# Editing an antibody Fv against an HPr protein

The target is an HPr family phosphocarrier protein from a Lachnospiraceae bacterium.

Target sequence: MLKKTVTIGMANGLDANEIAVLVQKSCKYSASVHLQIGTKKVNAKSIMGMLNICEAKGTEITLICDGSDEEKALNDIAAYIESGK

Starting Fv, each chain numbered sequentially: VH: EVKLVESGGGLVAPGGSLKLSCAASGFNVSKYLMSWVRQTPEKRLEWVAYIFNSEAFTYYPDTVKGRFTISRDNAKNTLYLQMSSLKSEDTAIYYCIRITYNGDYWGQGTTLTVSS VL: DVLMTQTPLSLPVSLGDQASISCRSSQTSSDDDVDDEIEWYLQKPGQSPKLLIYRVSERASGVPDRFSGSGSGTDFTLKISRVEAEDLGVYYCFQELDLNPTFGGGTKLEIK

Predicted structure:
């Protein structure tokens, strides 16, 4: 299991379009992928779960990846959250 | 008041095509995750398409991928399902849905029958 | 592919009874309960389905508190503490995970 604190760098934050991309990226990995803000933790492979998070640019969140490809997942998803690319 | 009204269902021969429409009122289709779900004669519910706020993000199950296309016309506030290469297994009531994390709205449905 | 198995297929009850409907997912989201994105729907005769419960246990707007959802991992339950005539119909569970939304096969709640 790997954890990393990331700062949302996307101009619109985690809006519906950014959530769609994040879920699609997360689903490419066998590792579990979660985002946590305070007590709220959601599955990044679920559109319904991610729609429950609506956070602006500059918000710090914890990315949690656990599985055989956890390092690749963490690096790819963290880069996306931090840059929107 | 949120309202979704499906139309365009009918009887089609196998291999045929049909386009369903869903007229929305009380909200903008461009701002919500929209979906089509079908209910078979056996009463099973099956997801057939998602479309996100950006039309670049559409998703389909393998059973309909390549045959069905979800789209919308934001100016007409209308969601569409273009269906082709229809099979008897596609016979169902088709529901248009607006989705949020804590609720959804379903239309009343429109019926497609695929039969020779 | 995710498979959602509902039991029972038919649940005959008397008005005022407690009812319990089970749903089992072939795909676990994780060992953590916060991953469970289970929804429950009721389809009354002649109507489209309506959301009752989201996120395993949260009641949708306007849903009476006699409805409760619970469960974790692969096993989930909808309970109705005192069945009323308006509760009759077909209940469906639903899970959306890995871009793969899946409905259960349905449970018909009907009068004995």

Every structure and outcome here reflects a computer prediction, not a laboratory measurement.

## CDR-H2 and the target's helices

What does heavy-chain F57Q do to the starting design, our first template? The modelled interface holds level, so the template stays. Phe57 rests against target Ala20 and Val21, whereas glutamine only grazes that helix, suggesting that the ring is dispensable.

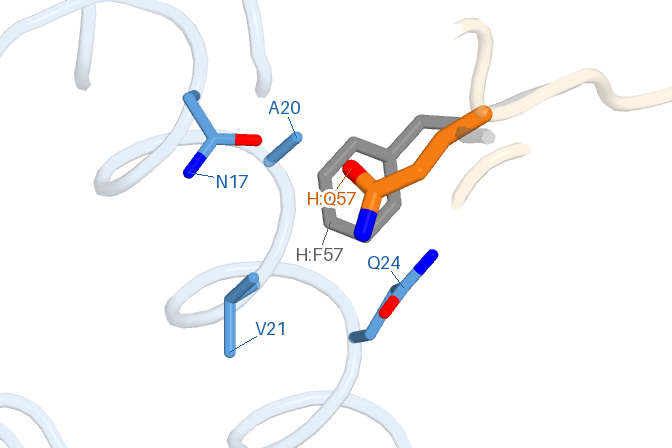
Heavy-chain F57Q beside target Asn17, Ala20, Val21 and Gln24, with the old side chain gray, the new one orange and target residues blue. These views use one predicted model apiece and draw its polar contacts as dashes; the description keeps to bonds found in a majority of the models.

How does heavy-chain F52W/S54N with light-chain L97I fare? The predicted effect is neutral, and nothing is kept. Trp52 covers target Ala20 and Ile47 as phenylalanine does. Asn54 retains a backbone hydrogen bond to target Asn17 and adds packing there, while Ile97 loosens leucine's contact with target Lys45 and Ser46.

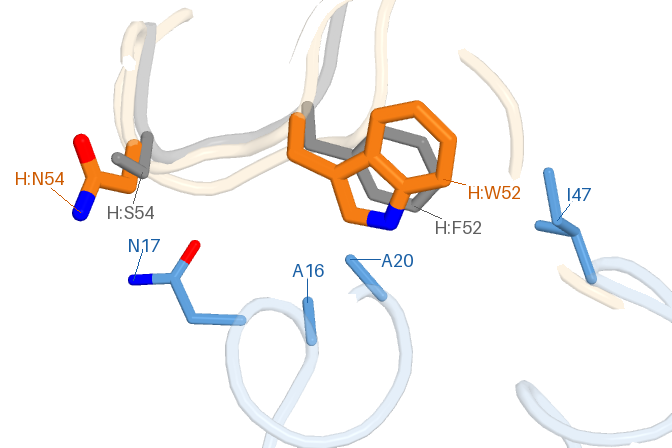
Heavy-chain F52W/S54N near target Ala16, Asn17, Ala20 and Ile47.

What about heavy-chain F52N/F57Y with light-chain D35E? The modelled interface deteriorates, and the template stands. Asn52 trades packing against target Ala20 and Ile47 for a hydrogen bond to Asn17, plausibly a poor exchange on a nonpolar patch. Tyr57 keeps target Val21 but loses Ala20, and light-chain position 35 has no stable contact either way.

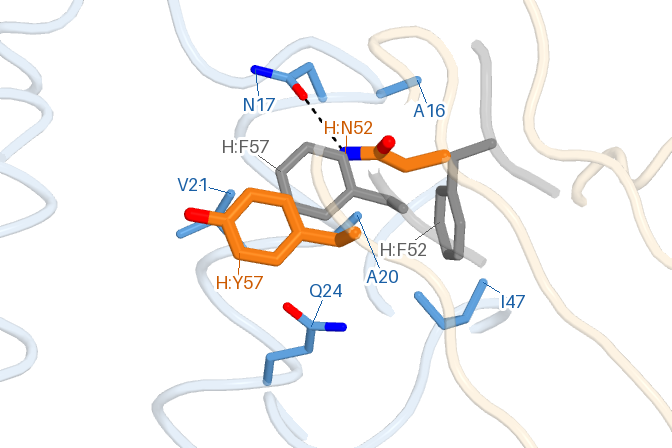
Heavy-chain F52N/F57Y near target Asn17, Ala20, Val21 and Ile47.

## The light-chain loops and the region around target Lys45

Does light-chain S29G matter? The predicted effect is negligible, so serine stays. Neither residue touches the target consistently. Elsewhere, heavy-chain Phe57 picks up target Asn17 and light-chain Leu99 picks up target Gln24, without evident benefit.

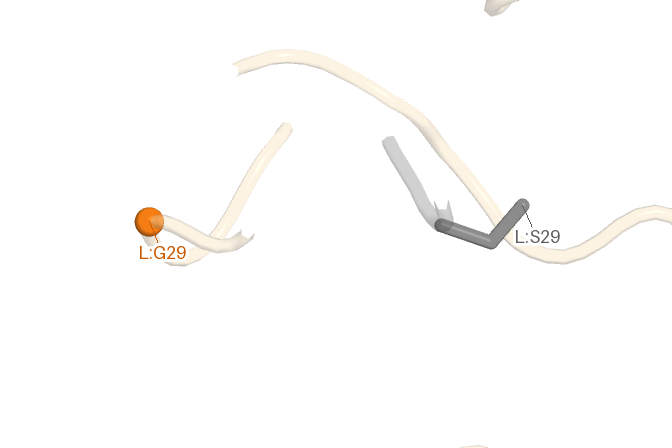
Light-chain S29G, with the old binder overlaid on the new pose and no target residue close enough to draw.

What follows from heavy-chain Y101Q with light-chain V34S/E96M? The predicted effect is negative, and the mutant is dropped. In the template, Tyr101 lies against target Leu51 and Asn52, Val34 grazes target Lys41, and Glu96 hydrogen-bonds to target Ser46 and the backbone of Ile47 and Met48. Methionine cannot replace a carboxylate's bonds, but this mutant cannot be placed reliably, so the cause remains uncertain.

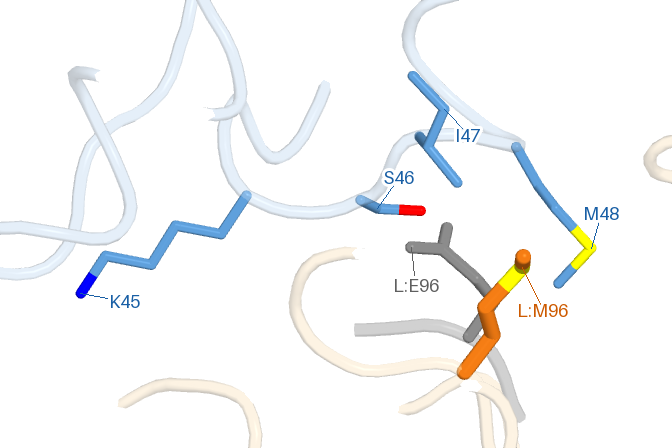
Light-chain E96M beside target Lys45, Ser46, Ile47 and Met48.

How does the template respond to heavy-chain N53G with light-chain D32S/D98E? The modelled interface improves, and this mutant becomes the template. Glu98 keeps the backbone hydrogen bond with target Lys45, while its longer side chain adds a salt bridge to that lysine and packs against it and Cys27. Gly53, like asparagine, only brushes the target, but may make room for neighboring Phe52, which gains target Ala16, Ile19 and Leu51. Light-chain position 32 still lacks stable contact. No single edit can take the credit.

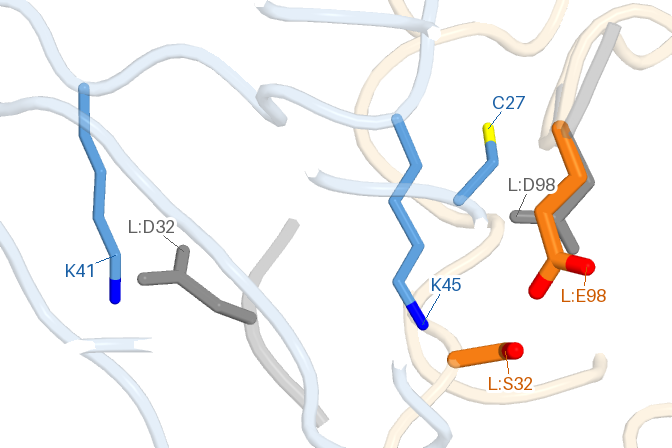
Light-chain D32S/D98E with target Cys27, Lys41 and Lys45.

What happens with heavy-chain Y59L and light-chain D31V/E96D? The modelled interface deteriorates, leaving the template unchanged. Leu59 reaches target Ile47 but gives up tyrosine's hydrogen bond and packing with Gln24. Asp96 preserves glutamate's hydrogen bonds but no longer packs against target Ser46, and light-chain position 31 has no lasting contact before or after. Light-chain Glu98 also loses its backbone bond to target Lys45, so several losses may contribute.

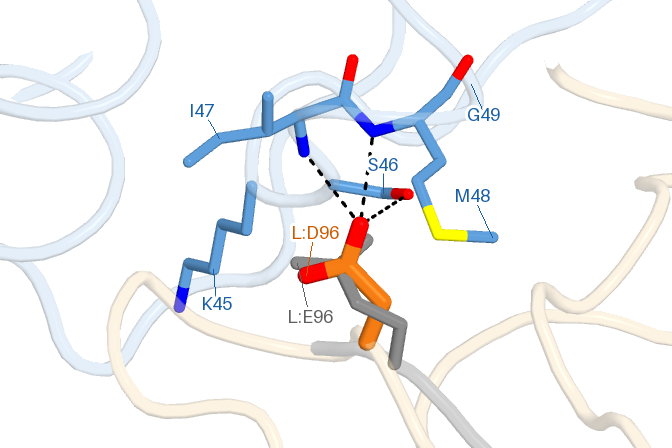
Light-chain E96D beside the target stretch from Lys45 to Gly49.

## The rim at target Asn17 and His34

Where does heavy-chain S54N/G103S with light-chain S29E lead? The predicted effect is positive, and all three edits enter the template. Glu29 hydrogen-bonds to target His34 and Asn43, which the shorter serine does not reach. Asn54 swaps a side-chain hydrogen bond to target Asn17 for packing, keeping the backbone bond, while heavy-chain position 103 remains without steady contact. Glu29 is a plausible contributor, though it is not tested alone.

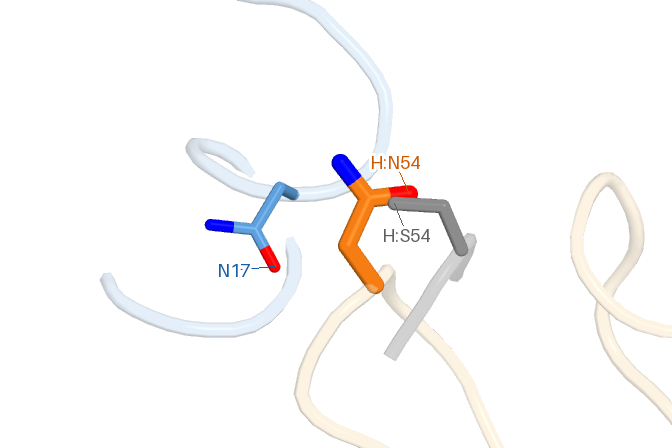
Heavy-chain S54N beside target Asn17.

## CDR-L3 and target Lys45 to Met48

What does light-chain E96A/E98D/L99A do? The modelled interface deteriorates sharply, and the edits are discarded. Ala96 cannot make glutamate's side-chain bonds to target Ser46 and the backbone of Ile47 and Met48. The shorter Asp98 loses a hydrogen bond to target Asn43 and packing against Lys45. Ala99 keeps its backbone bond with target Lys45 but sheds leucine's contacts with Val23, Cys27 and Ile47.

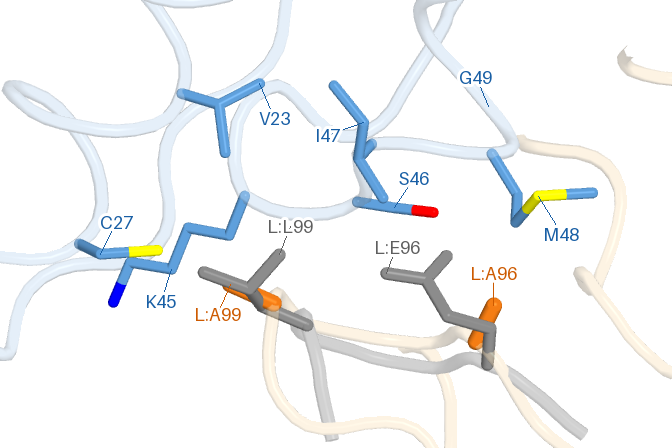
Light-chain E96A/L99A near target Val23, Cys27 and Lys45 to Gly49.

And light-chain L99T alone? The modelled interface improves, so Thr99 joins the template. It retains the backbone bond with target Lys45 and the packing against Ile47, and adds a hydrogen bond to the Lys45 backbone. Heavy-chain Tyr59 also regains its bond to target Gln24. A well-placed hydroxyl appears to outweigh leucine's lost contacts with target Val23 and Cys27.

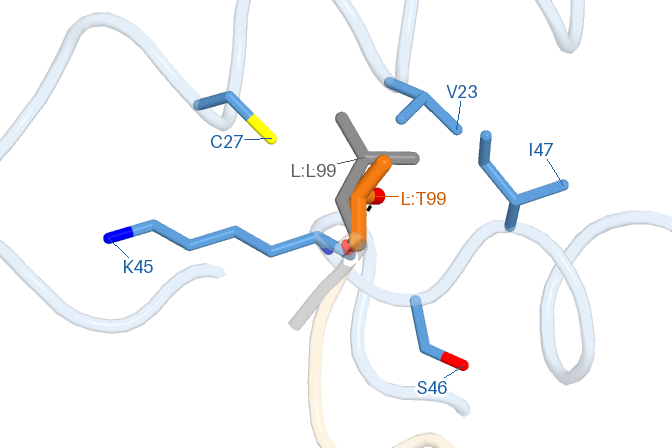
Light-chain L99T near target Val23, Cys27, Lys45 and Ile47.

How does heavy-chain F52Y/Y101I with light-chain E96Q compare? Its predicted effect is strongly negative, and the template stands. Tyr52 shifts from target Ile19 and Ala20 to Ala16 and Ile47, while Ile101 maintains contact with target Leu51 and Asn52. Gln96 loses the side-chain bonds to target Ser46 and the Ile47 backbone. A neutral amide may suit that site less than a carboxylate, though the extra hydroxyl on Tyr52 could also cost.

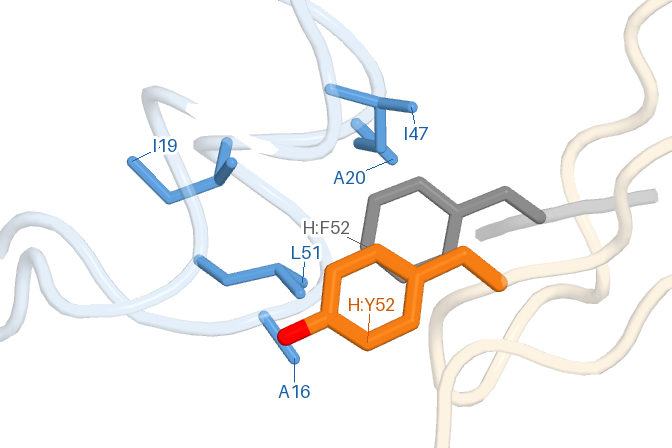
Heavy-chain F52Y among target Ala16, Ile19, Ala20, Ile47 and Leu51.

What comes of heavy-chain I99T with light-chain E29P/E96A? The modelled interface deteriorates greatly, so none is carried forward. Heavy-chain Thr99 loses isoleucine's nonpolar contact with target Met48, and Pro29 forfeits the bonds to target His34 and Asn43. Ala96 again removes the carboxylate beside target Ser46. Each edit removes an interaction, so the blame may be shared.

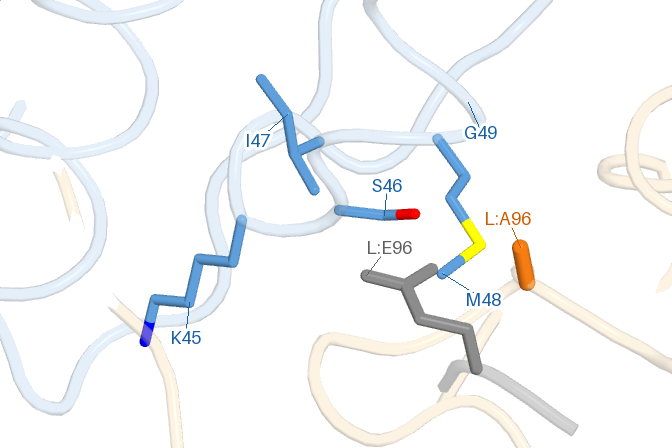
Light-chain E96A beside target Lys45 to Gly49.

## CDR-H2 and the light-chain flank

What is the effect of heavy-chain N54H with light-chain D31I/R55H? It is strongly negative in the prediction, and the template is retained. Asp31 by now forms a salt bridge with target Lys41, which uncharged isoleucine cannot replace. His54 keeps the backbone bond to target Asn17 but loses the packing, and light-chain position 55 only skims target Asn52 either way. The lost charge pair is a likely factor.

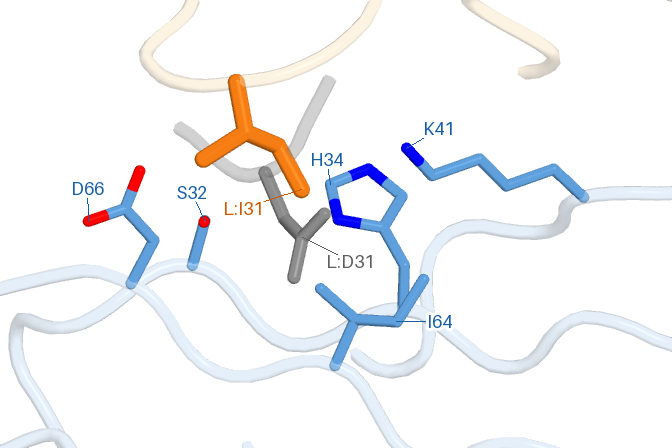
Light-chain D31I near target Ser32, His34, Lys41 and Asp66, with the old binder overlaid on the new pose.

What does heavy-chain G53L do by itself? The modelled interface deteriorates markedly, so glycine stays. Leucine gains contact with target Ala16, but heavy-chain Phe52 loses target Ile19 and Leu51, and heavy-chain Leu33 loses target Ile47. Bulk here seems to keep nearby side chains from settling against the helices.

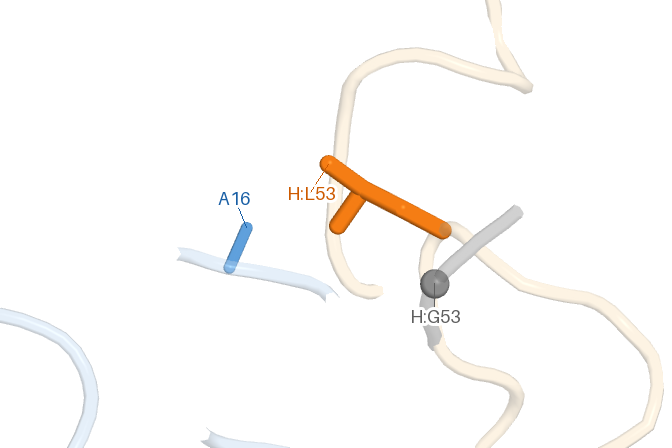
Heavy-chain G53L beside target Ala16, with the old binder overlaid on the new pose.

How does heavy-chain Y50L/F52L with light-chain R55S turn out? The predicted effect is large and negative, and the mutant is set aside. Leu50 loses tyrosine's contact with target Ile47, while Leu52 keeps target Ala20 but not Ile19 or Leu51. Ser55 gives up only a glancing contact with target Asn52. The leucines probably lack the reach and breadth of the aromatic rings.

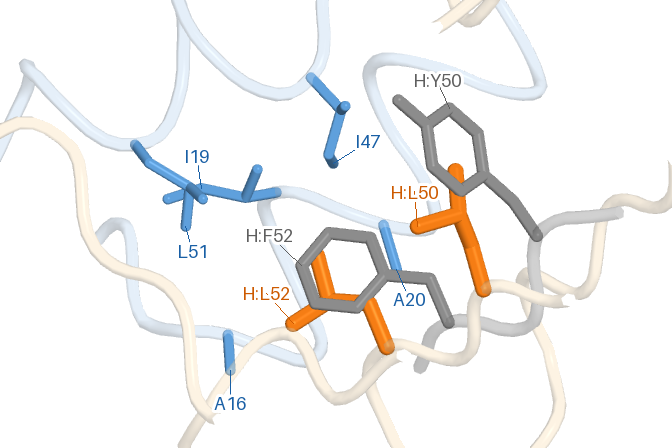
Heavy-chain Y50L/F52L near target Ile19, Ala20, Ile47 and Leu51.

## The whole interface

The best design carries heavy-chain N53G/S54N/G103S and light-chain S29E/D32S/D98E/L99T. Its interface is confidently modelled and greatly improved over the start.

Final Fv: VH: EVKLVESGGGLVAPGGSLKLSCAASGFNVSKYLMSWVRQTPEKRLEWVAYIFGNEAFTYYPDTVKGRFTISRDNAKNTLYLQMSSLKSEDTAIYYCIRITYNSDYWGQGTTLTVSS VL: DVLMTQTPLSLPVSLGDQASISCRSSQTESDSDVDDEIEWYLQKPGQSPKLLIYRVSERASGVPDRFSGSGSGTDFTLKISRVEAEDLGVYYCFQELETNPTFGGGTKLEIK

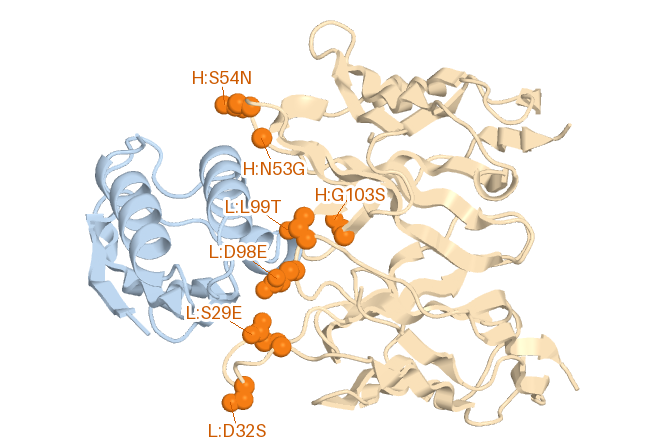
The final complex, with the target pale blue, the binder pale orange and side chains that differ from the start as orange spheres.

The predictions favor broad nonpolar cover of target Ile19, Ala20, Ile47, Met48 and Leu51. Heavy-chain aromatics at 50 and 52 supply it with Leu33, Ile99 and Tyr101, apparently helped by glycine at 53.

Around target Lys45 and Ser46, they favor hydrogen-bonding side chains: light-chain Glu96, Glu98 and Thr99. At the rim, light-chain Glu29 and Asp31 offer acidic partners to target His34, Asn43 and Lys41, while heavy-chain Asn54 and Tyr59 meet target Asn17 and Gln24.

The clearest thing to avoid is bulk at heavy-chain 53. The predictions also discourage replacing light-chain Glu96, removing the heavy-chain rings at 50 and 52, or breaking the salt bridge to target Lys41, although those lessons rest on combined edits.